A tryptophan at the end of a helix, just where the chain turns into a loop, marks one side of this largely helical site. It belongs to the target, a MarR family winged helix-turn-helix transcriptional regulator from Eubacteriales, here paired with variants of a 73-residue, three-helix minibinder. All structures and binding effects below are computed predictions, and none is measured in the laboratory.

Target sequence: MSEIFKCQLREHYALWNSINTLYSRWAKERGMTYDSLFVLYAIYYGKGKVCQKEICEEWSMPKQTVNSILKNYEKKGYICFQQKESDKRNKTIRVTEKGQQFADKVIRELERAELSVLQKIGEKDMETLLGINRLLCQYFQEEMERESCIL

Starting binder: SALRRMLEQMTIEELEQLIDFSNGWLHLLFMVLRLDKDLSEKEKEEIREDMDVVRKYRKLLREVLDEAIRANS

Predicted structure:
């Protein structure tokens, strides 16, 4: 029983890693990295009002990685930095019209593909998948909180 | 903790695989939040709370990975 569970868990992780590889390949075909795609998502759904700190915290990305990605987007004319008054560390990212058009194109292409996948899987199977993910979140939360309760 | 101690016994490669797993997990939840137009506000908030759990787990993974890398340098 314990050995079967270990095998199933290992296989589960390998399947998710394969999905991430597909996302990385999709990004690479468009001159992007996996991490730059995450930053693009943050910019797109942030409605042109997002700061570097929020991107780092929301996606748990290293400051150095996010900074490099944002500087590249600035060089390409997709964003500009706007400094708020007395807070030098909390620069606001303003998305240019060019950046919005690029993000809209990339995100629409990805979401069309994602929607096609969801339609092929079907509503019932997606509900089962979400239920399993809910259990995973519950069990991981419990394990992380057990550390907090142990003295 | 038991979870942290288990993660500390993993190789750098295994930790990187778990981080990739957590990325895929966040993407799935985010995809549903973006694409499912029939979600109630309660259901949207539940998904956001689940995403927060995954972010906390991912933060723990990165902390353990960083420690493992420093121990190897």
């Amino acid at each position: 029983m314990s050995e079967i569970f270990k095998c199933q868990l290992r296989e589960h992780y390998a399947l998710w890693n394969s999905i991430n590889t597909l996302y990385s390949r999709w990004a690479k075909e468009r001159g992007m990295t996996y991490d730059s795609l995450f930053v693009l998502y943050a910019i797109y759904y942030g409605k042109g009002k997002v700061c570097q700190k929020e991107i780092c915290e929301e996606w748990s990305m290293p400051k150095q990685t996010v900074n490099s990605i944002l500087k590249n987007y600035e060089k390409k004319g997709y964003i500009c930095f706007q400094q708020k008054e007395s807070d030098k560390r909390n620069k606001t990212i303003r998305v240019t019209e060019k950046g919005q058009q690029f993000a809209d194109k990339v995100i629409r292409e990805l979401e069309r593909a994602e929607l096609s996948v969801l339609q092929k899987i079907g509503e019932k199977d997606m509900e089962t998948l979400l239920g399993i993910n809910r259990l995973l979140c519950q069990y991981f939360q419990e394990e992380m909180e057990r550390e907090s309760c142990i003295l | 903790s038991a979870l942290r101690r288990m993660l500390e016994q993993m190789t750098i490669e295994e930790l990187e695989q778990l981080i990739d797993f957590s990325n895929g997990w966040l993407h799935l939840l985010f995809m549903v939040l973006r694409l499912d137009k029939d979600l109630s506000e309660k259901e949207k908030e539940e998904i956001r709370e689940d995403m927060d759990v995954v972010r906390k787990y991912r933060k723990l993974l990165r902390e353990v990975l960083d420690e493992a890398i420093r121990a190897n340098s």

At the start, binder helix 2 lies against the target's Trp16, Trp59 and several other aromatic residues. Helix 3 meets the target from Arg134 to Met144 and from Glu58 to Ser60, while helix 1 touches target Glu143. Each step makes substitutions in the working design, the best binder so far, and is judged against it.

Step 1 is W25E + L35K, and predicted affinity declines from the working design. In binder helix 2, Trp25 hydrogen bonds to target Asn133 and rests against Leu136, Cys137 and Phe140, while binder Leu35 meets target Glu111, Glu114 and Leu118. The variant cannot be placed reliably. A carboxylate probably suits the tryptophan's mostly nonpolar surroundings poorly, but either substitution could be responsible.

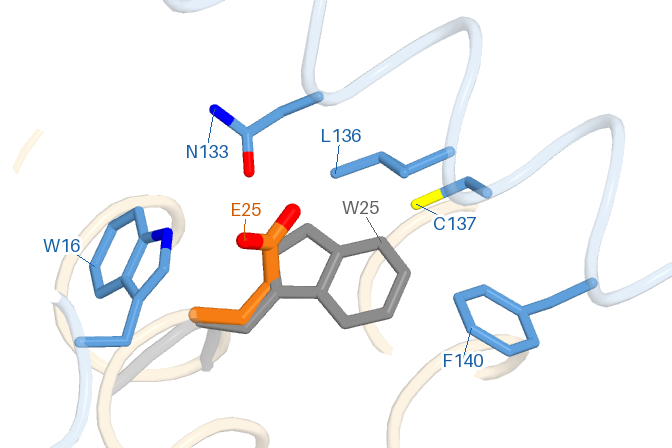
W25E laid onto the earlier design's pose, with the old side chain gray, the new one orange and target Trp16, Asn133, Leu136, Cys137 and Phe140 blue. Only one of the repeated predictions is pictured each time, with dashes for its possible hydrogen bonds; the text goes by what most predictions agree on, which may be fewer bonds.

Step 2 makes S1N + E46L: predicted binding stays about where it is. Binder Ser1 lies against target Glu147, whereas asparagine only brushes Glu143, Met144 and Arg146. In binder helix 3, Leu46 gives up the glutamate's salt bridge to target Arg134 and hardly reaches that residue. Neither original contact appears essential, and the working design is unchanged.

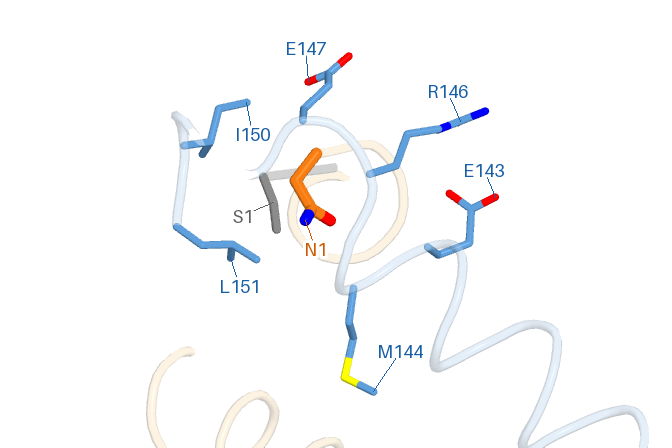
S1N near target Glu143, Met144, Arg146 and Glu147.

Step 3 assesses Y57R; the binder is predicted to underperform the working design. Tyr57, in binder helix 3, sits against target Phe140 and Met144. The arginine variant has no dependable pose, but a flexible, charged side chain is plausibly a poor replacement for a ring on this nonpolar surface.

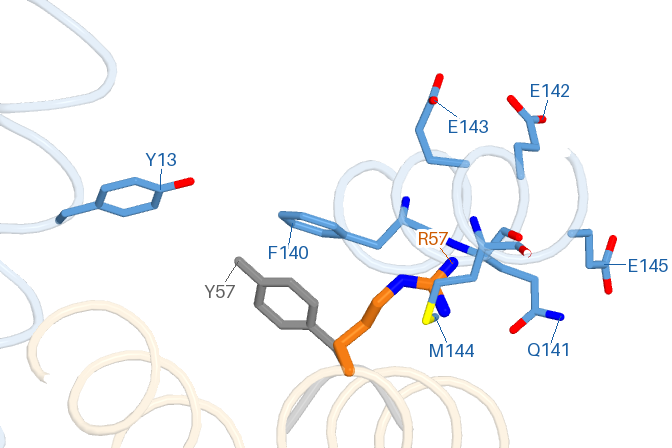
Y57R laid onto the earlier design's pose, near target Tyr13, Phe140 and Met144.

Step 4, L35K + R55I, brings a decline in predicted affinity. Binder Leu35, beside target Leu118, becomes charged, and binder Arg55 loses the group that forms a salt bridge with target Glu58 and a hydrogen bond to its backbone. The new contacts are uncertain. Any attraction between lysine and target Glu111 or Glu114 seems insufficient to offset the pair's cost.

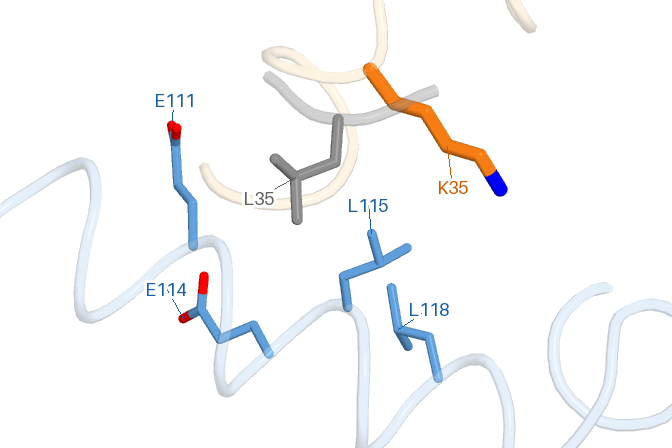
L35K among target Glu111, Glu114, Leu115 and Leu118.

Step 5 makes R34K + V53L: modelled binding goes down. Arg34 in binder helix 2 lies along target Tyr41 and Tyr45 and forms salt bridges with Glu111 and Glu114. Val53 in binder helix 3 fits against target Cys137 and Gln141. Both substitutions preserve general chemistry, which suggests that shape or reach matters at one position or both, though no reliable pose shows how.

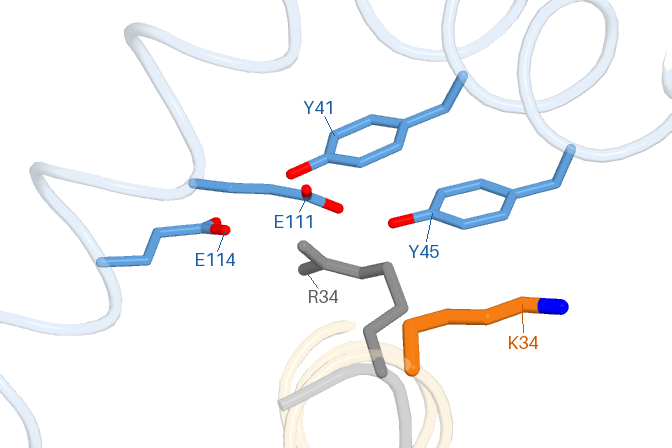
R34K with target Tyr41, Tyr45, Glu111 and Glu114.

Step 6 assesses M31R + V53H; the variant is expected to underperform the working design. Met31 in binder helix 2 contacts target Glu114 and Leu118. Arginine brings charge to this partly nonpolar spot, while histidine puts a polar ring where valine meets target Cys137. Either could disturb the fit, and the variant's placement is unresolved.

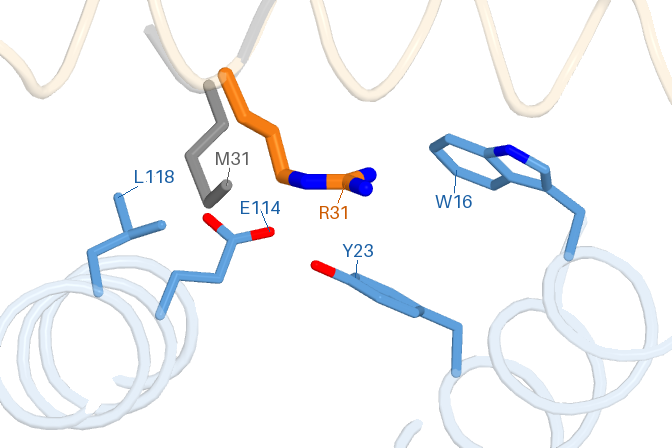
M31R near target Trp16, Tyr23, Glu114 and Leu118.

Step 7 is E46M + V53E, and computed affinity falls below that of the working design. Methionine cannot keep binder Glu46's salt bridge to target Arg134, and glutamate adds charge beside target Cys137. Losing that bridge is tolerated in step 2, so suspicion leans toward V53E, although there is no trustworthy structure to confirm it.

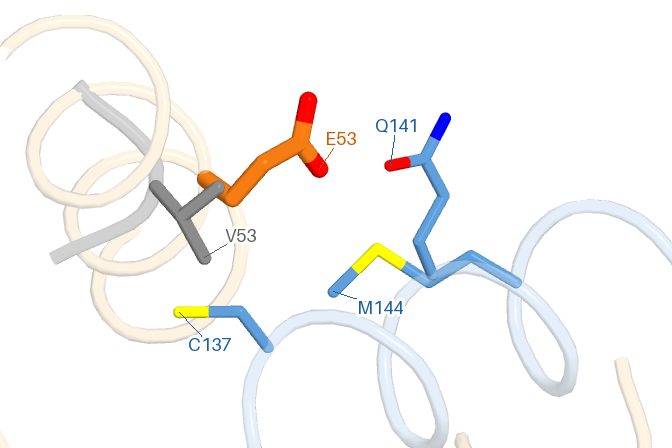
V53E beside target Cys137, Gln141 and Met144.

Step 8 makes L3M: predicted binding goes up. Leu3 in binder helix 1 contacts only target Glu143, whereas methionine also reaches Phe140 and Met144. The longer, flexible side chain probably covers this nonpolar patch better. The gain comes even though the model loses binder Phe30's contact with target Tyr45 and the salt bridges of binder Glu46 and Arg55. L3M joins the working design.

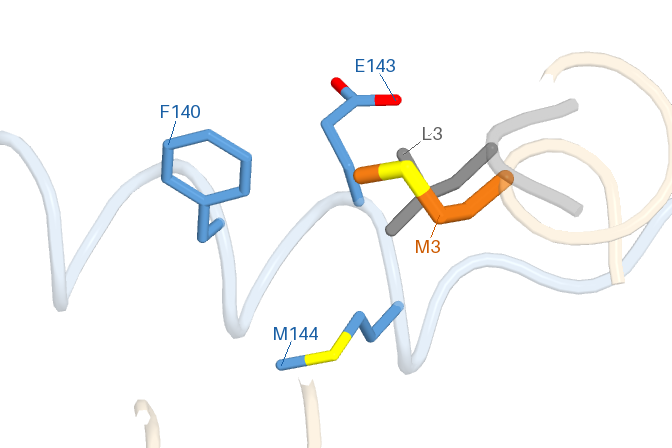
L3M with target Phe140, Glu143 and Met144.

Step 9 assesses D20S + R55H; in the prediction, the binder underperforms the working design. Ser20 in binder helix 2 keeps the aspartate's backbone hydrogen bond to target Asn20 and adds a side-chain one. Binder His55, like arginine, touches target Glu58 and hydrogen bonds to its backbone. These contacts do not explain the decline, and the pair is dropped.

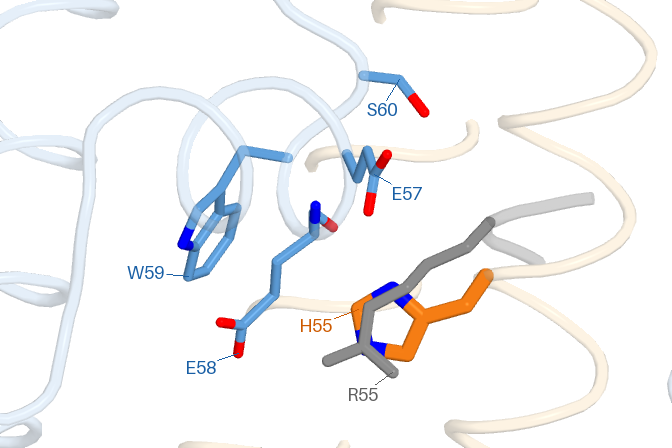
R55H beside target Glu57, Glu58, Trp59 and Ser60.

Step 10, W25F + L35Y, brings a large decline in predicted affinity. Phenylalanine keeps binder position 25 aromatic, but it is smaller than tryptophan and cannot donate the hydrogen bond to target Asn133. Tyrosine may be too bulky for the leucine's place against target Glu111, Glu114 and Leu118. With no credible pose, the two effects cannot be separated.

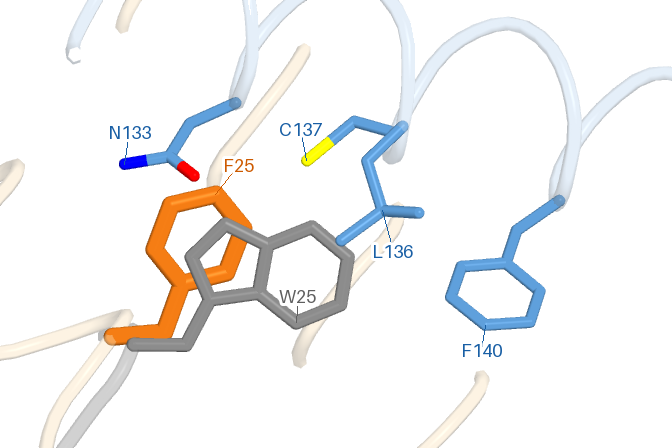
W25F among target Asn133, Leu136, Cys137 and Phe140.

Step 11 makes Y57T: expected binding goes down sharply. Threonine retains a hydroxyl but is probably too short to cover target Phe140 and Met144 as binder Tyr57 does, though its contacts cannot be assigned. Together with Y57R, this suggests that the position needs a broad ring, for which neither length nor a hydroxyl is a substitute.

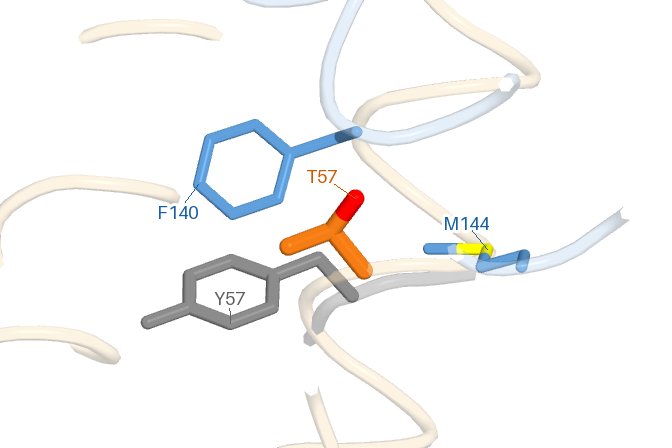
Y57T with target Phe140 and Met144.

Step 12 assesses V53Y; the binder is computed to underperform the working design. Here the valine facing target Cys137 and Gln141 changes alone, so the loss belongs to this position. The complex is again uncertain, but leucine, histidine, glutamate and tyrosine are all larger than valine and all occur in poorer variants, which points to limited room.

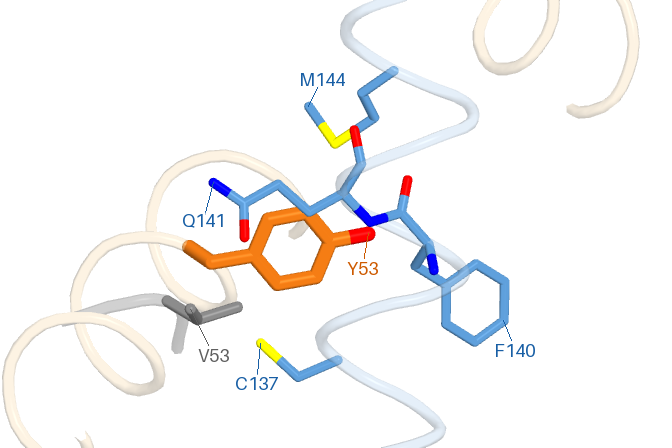
V53Y near target Cys137, Phe140, Gln141 and Met144.

Step 13 is N23M + D38S, and predicted affinity improves greatly over the working design. Asn23 in binder helix 2 only grazes target Asn20 and Tyr34, while methionine settles against Phe38, Trp59 and Met61. In the binder loop that follows, Asp38 lies close to the like charge of target Glu123, and neutral serine leaves only a faint contact. New hydrophobic packing and relief of repulsion may both contribute.

Elsewhere, binder Ser1 gains contact with target Met144, binder Met3 forms a backbone-to-backbone hydrogen bond with target Glu143, and binder His27 trades a hydrogen bond to target Glu114 for contact with Tyr34. Binder Leu28 loses touch with target Leu129. Both substitutions are carried forward.

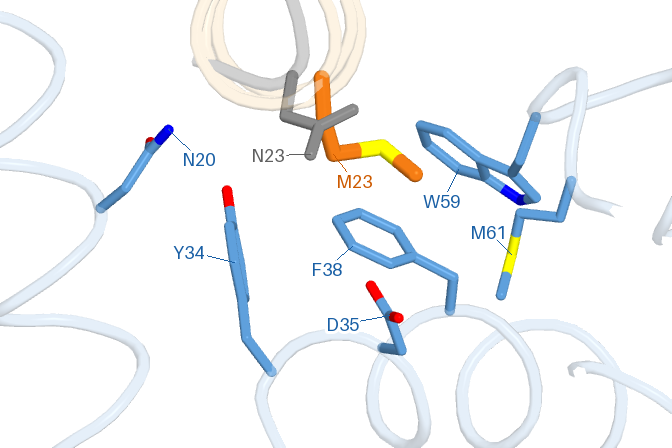
N23M among target Asn20, Tyr34, Phe38, Trp59 and Met61.

Step 14 makes F21V + M31F: modelled binding holds roughly steady. In binder helix 2, Val21 keeps the phenylalanine's contacts with target Tyr13 and Trp16 but loses His12. Binder Phe31 meets target Glu114 and Leu118 as methionine does, although binder Leu35 no longer reaches that leucine. Both positions seem to accept another nonpolar side chain, unless a gain masks a loss. Neither substitution is kept.

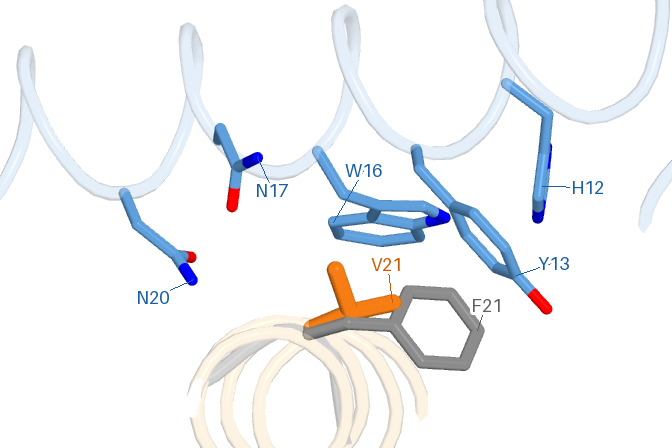
F21V beside target His12, Tyr13 and Trp16.

Step 15 assesses L28F + E46Q; the binder is predicted to perform much like the working design. Leu28 in binder helix 2 touches target Trp16, and phenylalanine extends to Met126 and Leu129 as well. Binder Gln46 stays against target Arg134 without the salt bridge that glutamate again makes in the working design. The changes may cancel or may each matter little, and they are not retained.

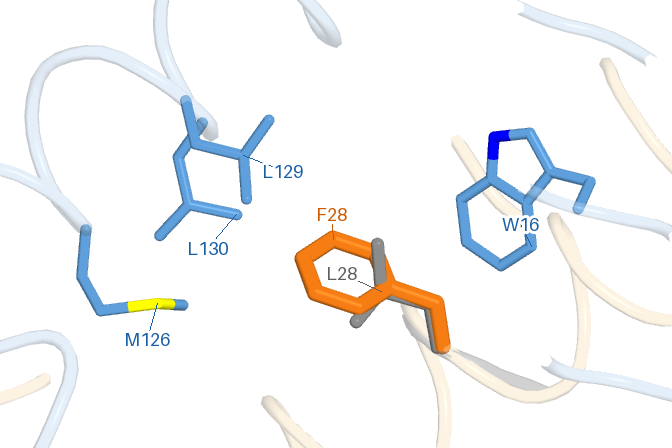
L28F with target Trp16, Met126, Leu129 and Leu130.

Step 16, E43Q + R62Y, brings an improvement in computed affinity. Both positions are in binder helix 3, where neither Glu43 nor Gln43 has a lasting target contact. Binder Arg62 hydrogen bonds to the backbone of target Ser60 and touches Pro62, and tyrosine keeps only the proline contact. Binder Ile47 also gains contact with target Leu130. Aromatic rings often sit well on proline, which may help here, but an indirect effect of E43Q is also possible. Both enter the working design.

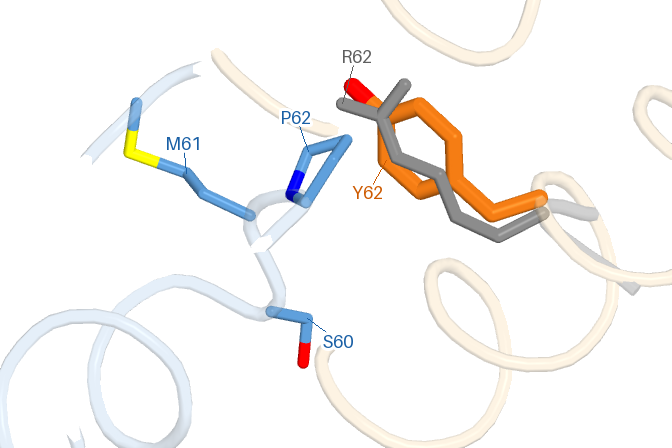
R62Y beside target Ser60, Met61 and Pro62.

Step 17 makes G24N: predicted binding stays essentially level. Gly24 in binder helix 2 scarcely meets the target, whereas asparagine lies against target Trp16 and Asn20 and hydrogen bonds to Tyr34. Binder Ser38 gains contact with target Glu123, but binder Asp20 loses its backbone hydrogen bond to target Asn20, perhaps offsetting the additions. The working design keeps glycine.

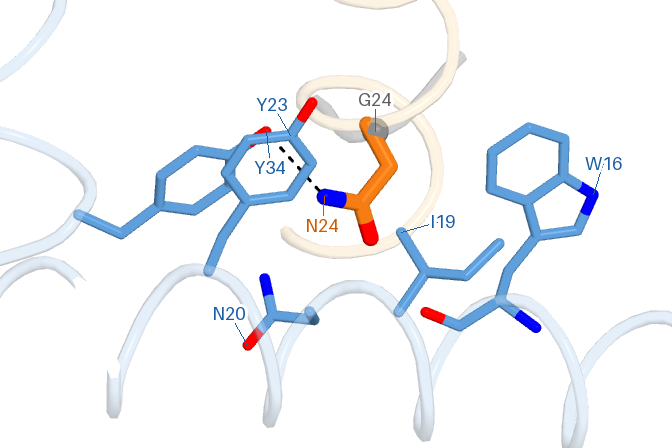
G24N among target Trp16, Asn20, Tyr23 and Tyr34.

Step 18 assesses H27I; the binder is expected to underperform the working design by a wide margin. His27 in binder helix 2 nestles among target Tyr23, Tyr34, Phe38 and Tyr41 and hydrogen bonds to Tyr34 and Tyr41. Isoleucine keeps most of the packing but loses those bonds and all contact with Tyr41. A new contact between binder Met23 and target Tyr34 does not compensate. This pocket appears to favor a ring that can pair with its tyrosine hydroxyls, and histidine stays.

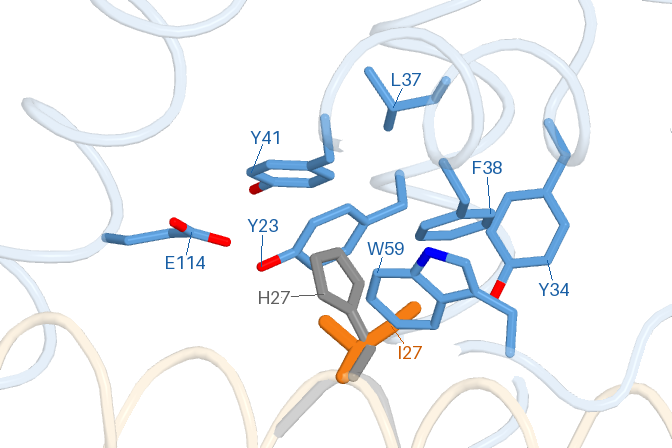
H27I among target Tyr23, Tyr34, Phe38 and Tyr41.

The best design overall comes from step 16. It carries L3M + N23M + D38S + E43Q + R62Y, has a confidently modelled interface and is predicted to bind far better than the starting binder.

Final binder: SAMRRMLEQMTIEELEQLIDFSMGWLHLLFMVLRLDKSLSEKQKEEIREDMDVVRKYRKLLYEVLDEAIRANS

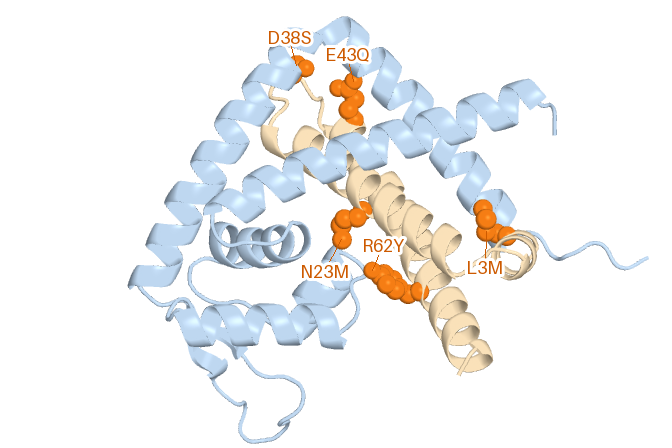
The whole final complex, with the target pale blue, the binder pale orange and side chains that differ from the start as orange spheres.

Against this target, the predictions favor a binder that covers nonpolar patches while keeping well-placed hydrogen bonds. The clearest evidence comes from single substitutions: histidine at binder position 27 for the target's tyrosine pocket, tyrosine at 57 and methionine at 3 for target Phe140 and Met144, and compact valine at 53 beside target Cys137. Paired substitutions support binder Met23 against target Phe38, Trp59 and Met61 together with a neutral residue 38 near target Glu123, and binder Tyr62 on target Pro62 together with binder Gln43. They also argue for keeping binder Trp25, Arg34, Leu35 and Arg55, though none of these is tested alone.

The predictions disfavor removing the ring at binder position 57, enlarging 53 or replacing the histidine at 27 with an aliphatic side chain. Binder positions 1, 21, 24, 28, 31 and 46 appear more tolerant, with 21, 28 and 31 kept nonpolar, but the variants that add contacts at 24 and 28 bring no clear gain in predicted binding.